The target is a predicted DNA-binding protein of the MmcQ/YjbR family from Bacillaceae.

Target sequence: MKQMIEEVCMAQVGAVRDVKEEWGGAIRFTVGGKMFAMLGQNRNGDDIVTLKCAPEKVEQYRHDFSSVVQGYYMNKTHWNSVLLQDSDVPTEVMEQMIGHSYACVVAGLPKKVRESLIL

Starting nanobody, numbered sequentially along the chain: QWQLVESGGGLVQAGGSLRLSCTASGFTVSKYSMGWYRQTAGNEREWVAFINIGPGTVYADSVEGRFTISRDNAKNTVYLQMNSLKPEDTAVYYCAAILPNRGTGGHTLYWGQGTPVTVSS

The two are predicted to dock like this:
Amino acid sequence: MKQMIEEVCMAQVGAVRDVKEEWGGAIRFTVGGKMFAMLGQNRNGDDIVTLKCAPEKVEQYRHDFSSVVQGYYMNKTHWNSVLLQDSDVPTEVMEQMIGHSYACVVAGLPKKVRESLIL
Amino acid sequence: QWQLVESGGGLVQAGGSLRLSCTASGFTVSKYSMGWYRQTAGNEREWVAFINIGPGTVYADSVEGRFTISRDNAKNTVYLQMNSLKPEDTAVYYCAAILPNRGTGGHTLYWGQGTPVTVSS
């Protein structure tokens, strides 16, 4: 699961991978300088991926999947975390969640930054 | 050997529509980000739209609301639906595979042959 998440995140246009030593070695993925995915651990040491989500979809994902919970250390109305051990989130849905997170972040970027992603 | 072949270009009157197709061989379009670019004579290619893995699509401001990029994985094909065409949309349109440089923020583009589009007033 983790390797697939890293590969999908790195496949996004303009994605920058950054290891955050100060966050216990979590792997942050940014676009235009803004985070769209964080692959790390919660306080219990569970492997999670934290993804941005439109407010209207946040509760739907948490309802549909038991592995989807409130975003770890993030605004709960815009972020979800997915527990990766024995996750009930199918691979296809995980890819959709990553793509959705990326789109949410890019929509919030300044126009000049958005346009520079593909140069 | 990788190939991208664009089709569907042609002459259309302003306000009309065209659908461009880009069929890939040698690789699977669902494994990469795919984009459309366009070029007028004497200018650099400009980005039009791209589609990532997942539902992520991004458009240049000049085409947003008029153009739609999509992907049909069964046909290994990427489309650009172009509506409400303007003379300013006249260009050679290129499909590209967008190969990220693994987490660096950079990328490499693999280009198709191009398909010309002319929008007459």

All structures and binding outcomes here are computed rather than measured.

Can N52T with P100V be regarded as beneficial for engaging the target? Yes, the pair is predicted to be beneficial. In the binder's CDR2, Asn52 hydrogen-bonds to the target's Gln12 and Val13 backbone, whereas Thr52 rests against the target's Tyr102. In CDR3, valine at 100 trades proline's contacts with the target's Met10 and Ala11 for one with Val13. Hydrogen bonds to the target backbone disappear elsewhere, while the binder's Trp47 and Val58 gain packing. That packing may outweigh the lost bonds, though neither change can be credited alone. Both carry forward, and this variant becomes the reference, the best design so far.

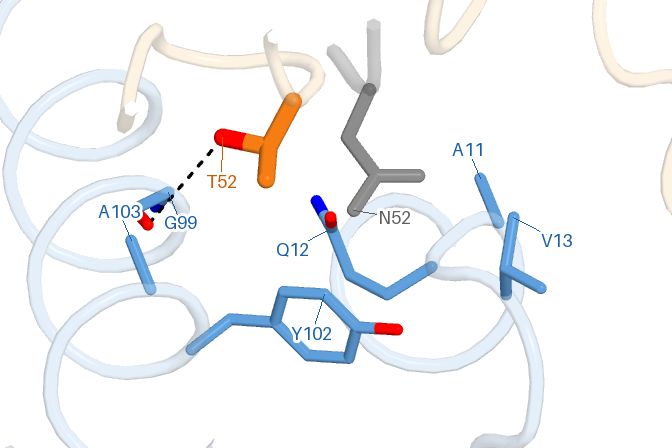
N52T, with the old side chain in gray, the new one in orange, and target residues including Gln12, Val13 and Tyr102 in blue. Each close-up shows one of several predicted models, with close polar atoms joined by dashes; the text follows the consensus of the predictions, so the two can differ.

Would the G54N and R102L variant bind better or worse than the reference? Far worse, by prediction, with no reliable bound arrangement. In the reference, the binder's Gly54 grazes a target helix at Glu95, Gln96 and Gly99, and its Arg102 touches the target's Ala11 and hydrogen-bonds to the Glu7 backbone. Asparagine may crowd the helix, and a leucine side chain cannot form hydrogen bonds, so either change could contribute.

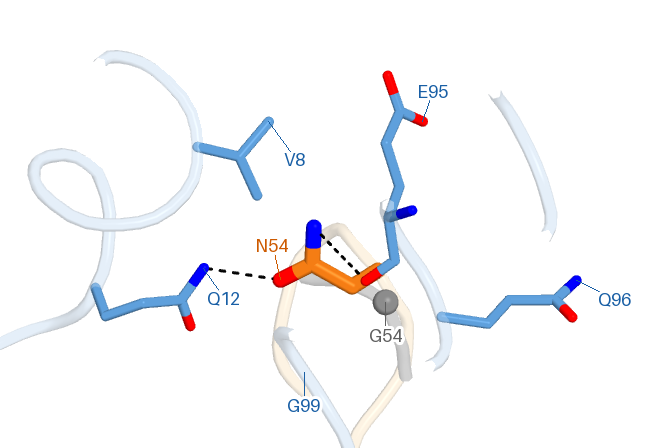
G54N beside the target's Gln12, Glu95, Gln96 and Gly99.

Does the K31R and L99V variant bind less well than the reference? No, it is predicted to bind better. Neither binder position, 31 in CDR1 or 99 in CDR3, keeps a consistent contact with the target before or after, so the contacts do not explain the gain. An indirect effect on loop shape is possible. Both changes join the reference.

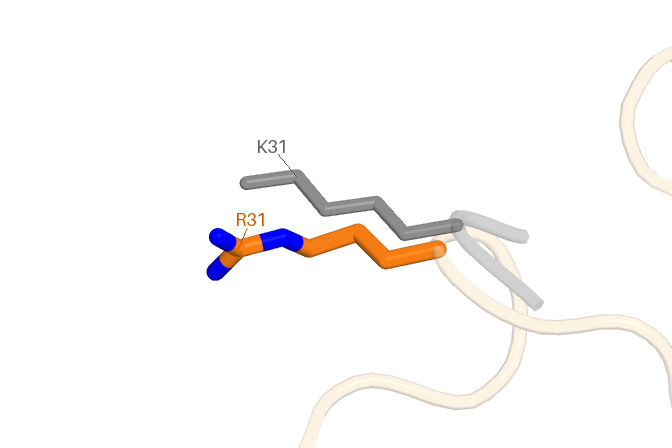
K31R, with no target residue near enough to be drawn.

Would the V29I and V100P variant be preferred over the reference? No, the reference is expected to bind better. Binder position 29 has no lasting target contact with either side chain. At 100, valine sits against the target's Val13, but proline only skims Ala11 and Val13. The salt bridge from the binder's Asp61 to the target's Arg114 also goes. Looser packing at Val13 is a plausible cause and agrees with the first variant, although neither comparison tests position 100 alone.

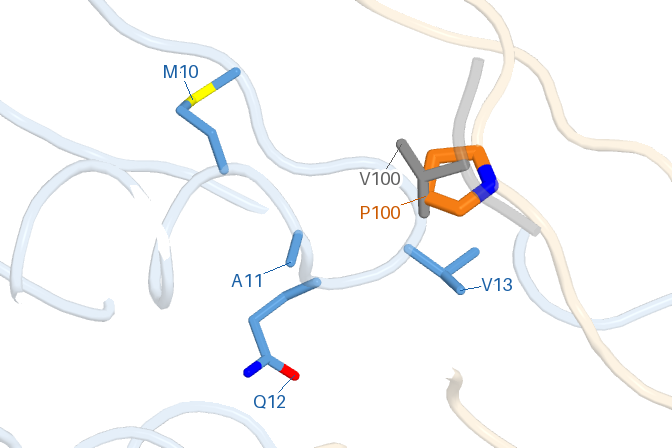
V100P next to the target's Met10, Ala11, Gln12 and Val13.

Is the S33T and L109D variant a poorer binder than the reference? Yes, it is modelled as a poorer binder. The binder's Thr33 meets the target's Val13 more fully than serine does, but its Phe50 and His107 lose their hold on that residue. In CDR3, Asp109 gives up leucine's contact with the target's Leu119, which the binder's Tyr37 also loses. A charge may be a poor match for this nonpolar end of the target.

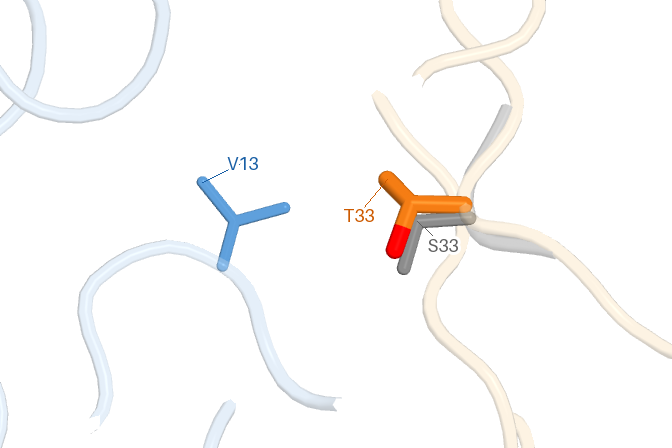
S33T with the target's Val13.

Where does the V58M and R102K variant land relative to the reference? Far below it in predicted binding. The binder's Val58 nestles against Ala103, Val106 and Ala107 on a target helix, while the longer methionine reaches Tyr102 and Val106. Some packing is gained elsewhere, but the binder's Tyr37 and Trp47 lose contacts, as does its Ile53 backbone with the target's Gln12. Binder residue 102 has no persistent contact in either design, which suggests that methionine is what unsettles the fit.

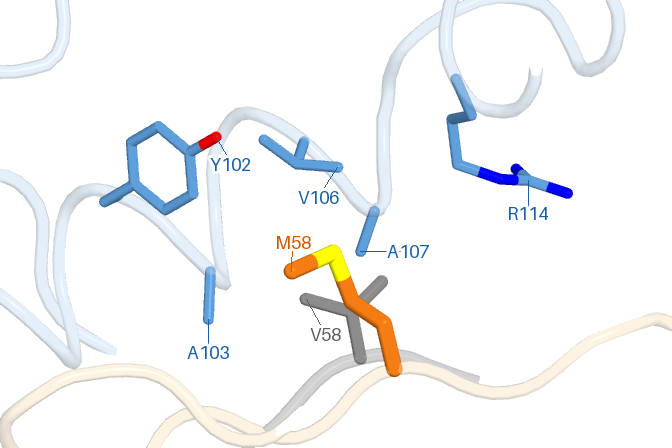
V58M among the target's Tyr102, Ala103, Val106 and Ala107.

Can T52V with L109T be regarded as beneficial? No, the pair is predicted to be detrimental. The binder's Val52 keeps threonine's contact with the target's Tyr102 and adds Gln12 and Gly99. However, Thr109 no longer holds the target's Leu119, and the binder's Phe50 and His107 come away from the target's Tyr102 and Val13, respectively. Extra contacts at one position need not improve the whole interface.

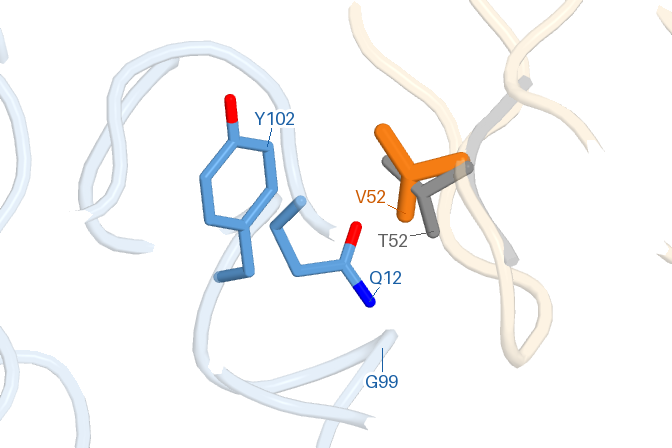
T52V near the target's Gln12, Gly99 and Tyr102.

Would the V58I and H107A variant bind better or worse than the reference? The computed binding is much worse. The binder's Ile58 retains the target's Ala103 and Val106 but exchanges Ala107 for Tyr102, which the binder's Phe50 then stops touching. In CDR3, alanine removes the histidine ring that lies on the target's Val13. Too much bulk at 58, too little at 107, or both could account for the drop.

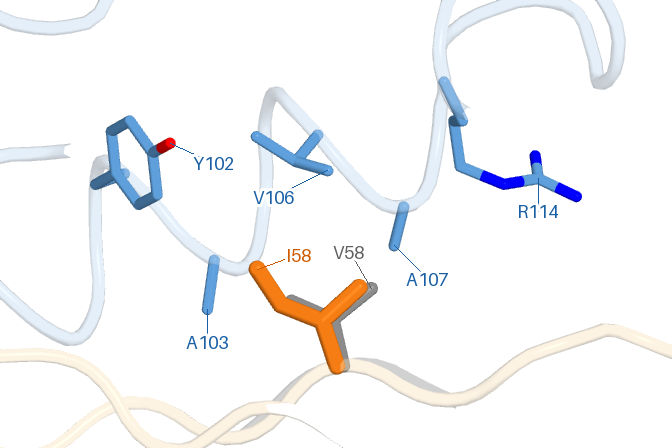
V58I facing the target's Tyr102, Ala103, Val106 and Ala107.

Does the I53S and L109Y variant bind less well than the reference? Yes, far less well in the prediction, which cannot place it on the target with confidence. The binder's Ile53 normally leans on the target's Ala11 while its backbone hydrogen-bonds to Gln12. Serine removes the nonpolar bulk that may steady this arrangement, and tyrosine at 109 may fit the target's Leu119 less neatly than leucine does.

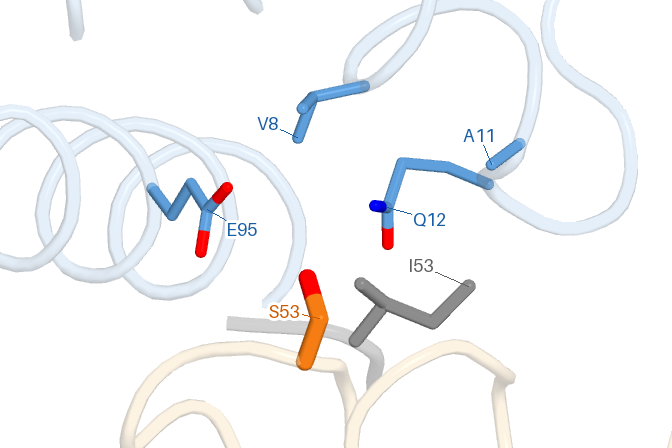
I53S beside the target's Val8, Ala11, Gln12 and Glu95.

Would the S33M and V58E variant be preferred over the reference? No, the reference is predicted to bind far better, and the variant yields no trustworthy complex. Glutamate puts a charge where the binder's Val58 meets the target's Ala103, Val106 and Ala107, none of which can balance it. Methionine may also be too long for the place where the binder's small Ser33 brushes the target's Val13.

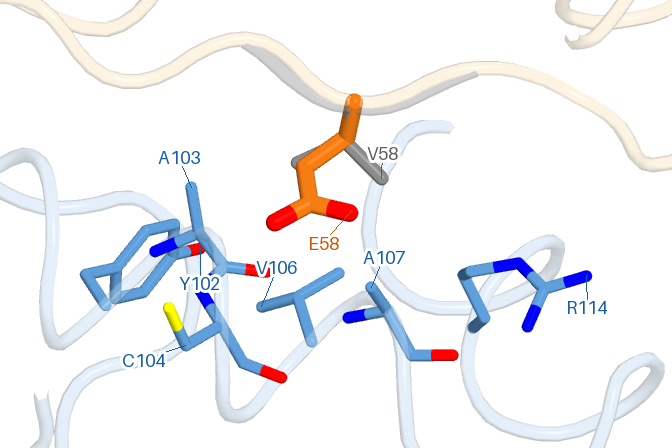
V58E, laid onto the earlier design's pose, with the target's Ala103, Val106, Ala107 and Arg114.

Is the I53H and G56N variant a poorer binder than the reference? Yes, it is expected to be a much poorer one, and its position on the target is uncertain. Histidine brings a polar ring to the spot where the binder's Ile53 covers the target's Ala11. The binder's Gly56 lies just within reach of the target's Gly99, His100 and Ala103, so adding a side chain could alter how CDR2 approaches that helix.

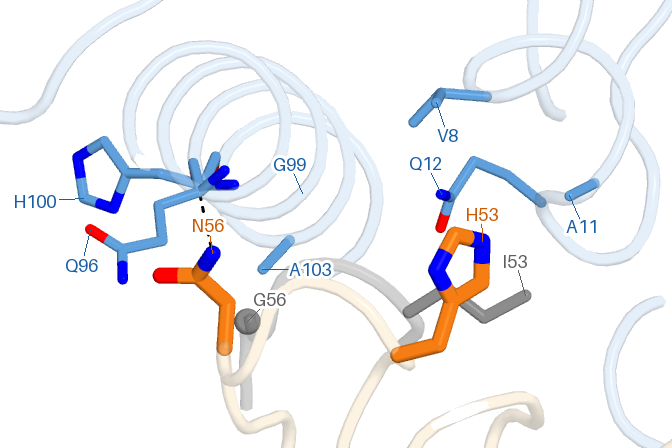
G56N and I53H with the target's Ala11, Gln12, Gly99, His100 and Ala103.

Where does the I98L and R102Y variant land relative to the reference? About on par in predicted binding, so the reference stays. The binder's Leu98 preserves isoleucine's contact with the target's Val13 and also reaches Ile118. Tyrosine at binder position 102, like arginine, finds no regular partner. A similarly sized aliphatic residue therefore seems acceptable at 98.

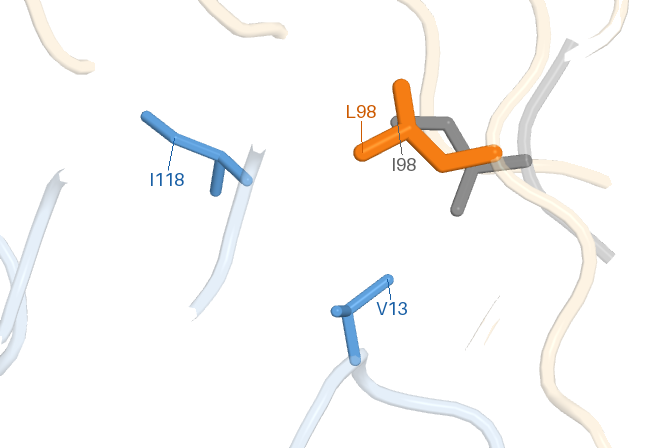
I98L with the target's Val13 and Ile118.

Can G56Y with I98W be regarded as beneficial? No, the pair is predicted to be severely detrimental, leaving no dependable binding geometry. Both changes introduce large rings, one where the binder's Gly56 passes the target helix and one where its Ile98 meets the target's Val13. Crowding is a reasonable inference at either site, since room for leucine at 98 does not imply room for tryptophan.

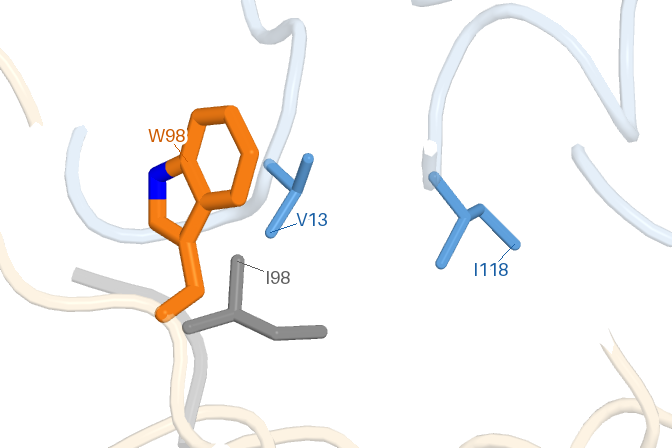
I98W, laid onto the earlier design's pose, beside the target's Val13 and Ile118.

Would the V58E and V100L variant bind better or worse than the reference? Far worse, as modelled, and no convincing complex emerges. Leucine enlarges the binder side chain at 100 that sits on the target's Val13, which may matter. Still, glutamate at 58 has now accompanied a large drop with different partner changes, strengthening the suspicion that the patch around the target's Val106 disfavors charge.

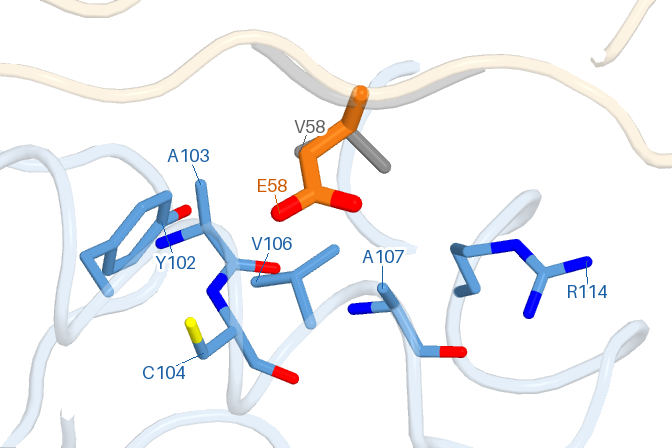
V58E, placed on the earlier design's pose, near the target's Tyr102, Ala103, Val106 and Ala107.

Does the G54E and R102G variant bind less well than the reference? Yes, it is predicted to bind much less well, without a well-defined docking position. Glutamate at binder position 54 adds bulk and negative charge close to the target's Glu95, so crowding and repulsion are both plausible. The binder's Arg102 has no stable contact to lose, though glycine there could make CDR3 floppier.

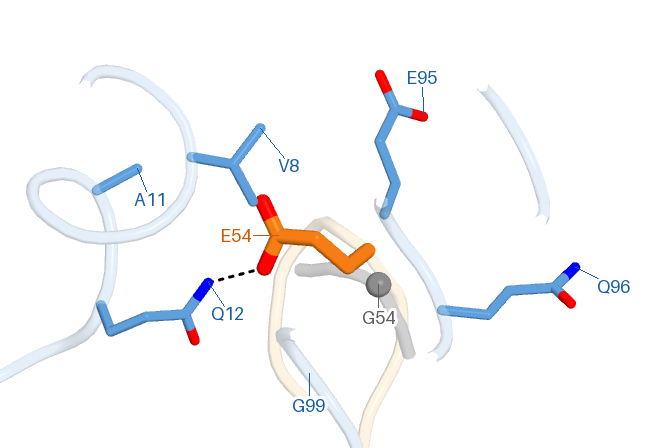
G54E next to the target's Gln12, Glu95, Gln96 and Gly99.

Would the T52N and H107N variant be preferred over the reference? No, the reference is computed to bind far better. The binder's Asn52 looks well seated: it keeps contact with the target's Tyr102 and adds hydrogen bonds to Gln12 and the Gly99 backbone. Its Asn107, however, only grazes the target's Val13 and Leu117, where histidine rests against Val13. That loss looks the likelier cause, though the changes are not separated.

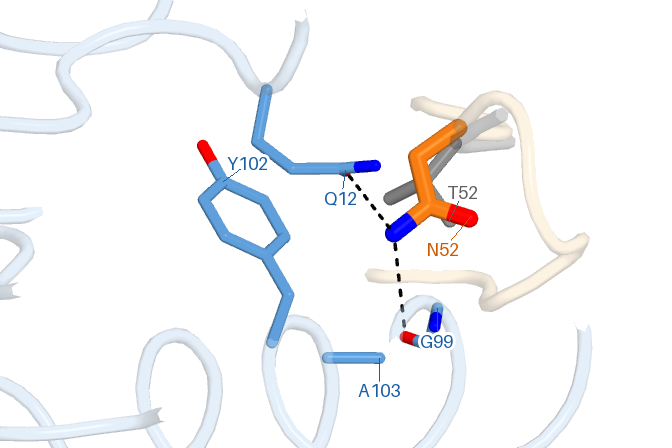
T52N among the target's Gln12, Gly99, Tyr102 and Ala103.

Is the F50M and T52N variant a poorer binder than the reference? No, it is predicted to be a better binder, and both changes are kept. The binder's Met50 touches the same target residues as phenylalanine: Val13, Tyr102 and Ile118. Its Asn52 gives up threonine's contact with that tyrosine but again hydrogen-bonds to the target's Gln12 and Gly99 backbone. Flexible methionine may help these bonds and the nonpolar packing coexist. Since T52N appears in both a gain and a loss, its value seems to depend on the surrounding residues.

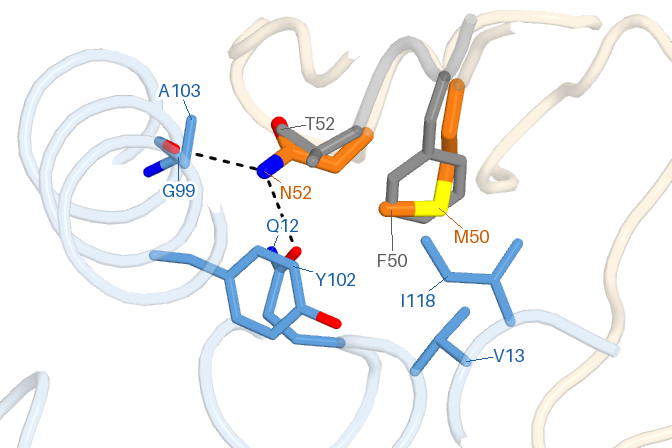
T52N and F50M with the target's Gln12, Val13, Gly99, Tyr102 and Ile118.

Where does the N52Q and G103R variant land relative to this new reference? Far below it in the prediction, with no credible placement on the target. Glutamine offers the same amide as the binder's Asn52 on a longer arm, which may overshoot the site between the target's Gln12 and Gly99. The binder's Gly103 makes no sustained contact, but arginine there could reshape CDR3.

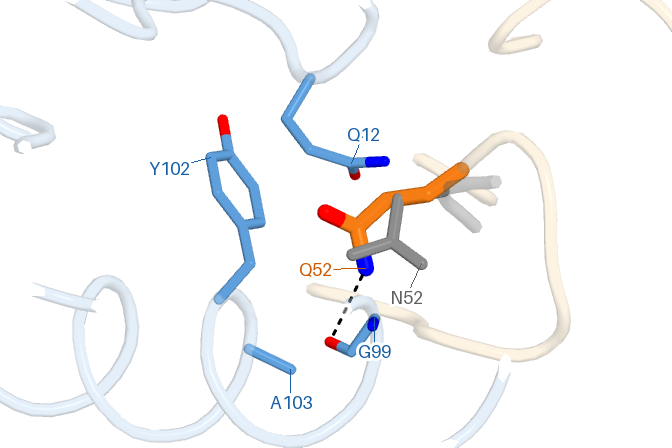
N52Q near the target's Gln12, Gly99, Tyr102 and Ala103.

Can I53H with G56Q be regarded as beneficial? No, the pair is expected to be strongly detrimental. The binder's Gln56 turns glycine's faint contacts with the target's Gly99, His100 and Ala103 into real packing and hydrogen-bonds to His100. But its His53 loses both the contact with the target's Ala11 and the backbone bond to Gln12, and neighboring Asn52 loses its packing too. The gain on the helix apparently cannot make up for loosening this part of CDR2.

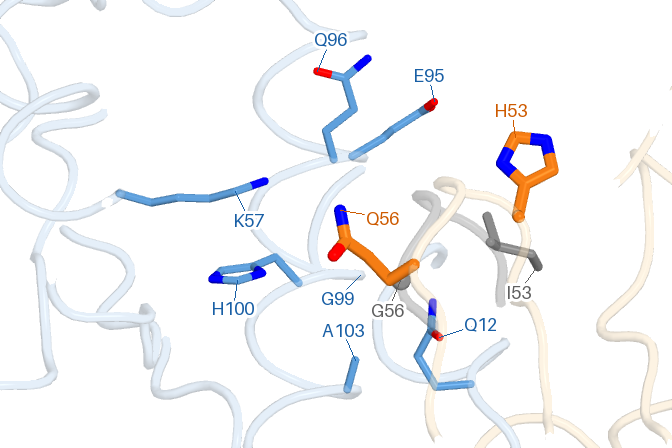
G56Q and I53H with the target's Gln12, Gly99, His100 and Ala103.

The best design overall is the F50M and T52N variant, which is predicted to bind far better than the starting nanobody and has a confidently modelled interface. It differs from the start by K31R, F50M, L99V and P100V, with position 52 back at its original asparagine.

Final sequence: QWQLVESGGGLVQAGGSLRLSCTASGFTVSRYSMGWYRQTAGNEREWVAMINIGPGTVYADSVEGRFTISRDNAKNTVYLQMNSLKPEDTAVYYCAAIVVNRGTGGHTLYWGQGTPVTVSS

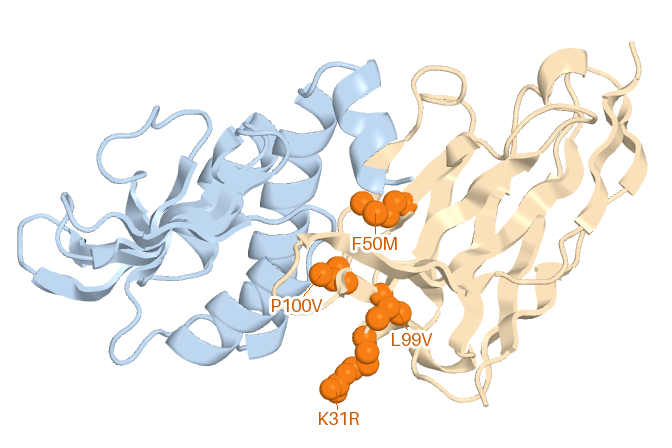
The whole final complex, with the target in pale blue, the binder in pale orange, and side chains that differ from the start as orange spheres.

For this target, the predictions favor moderately sized nonpolar side chains around its Val13. The binder supplies Met50, Ile98 and Val100, with leucine apparently tolerated at 98. The binder's His107 completes the cluster and hydrogen-bonds to the target's Ile118 backbone. The framework holds the target's C-terminal stretch: binder Tyr37 and Trp47 lie against target Leu119 and Ile118, respectively, and binder Asp61 pairs with target Arg114.

In CDR2, the predictions favor a close fit. That means a short amide at 52 to bridge the target's Gln12 and Gly99, isoleucine at 53 over the target's Ala11, glycines at 54 and 56 beside the helix, and a compact valine at 58 against the target's Ala103 and Val106. They also favor keeping the binder's Arg31 and Val99 together, for reasons the contacts do not reveal.

The changes to avoid, on these predictions, are side chains at binder positions 54 and 56, polar replacements at 53, charge or extra bulk at 58, a longer amide at 52, a large ring at 98, and the loss of His107 or Leu109. Because every variant carries paired changes, these cautions are firmest where different substitutions point the same way.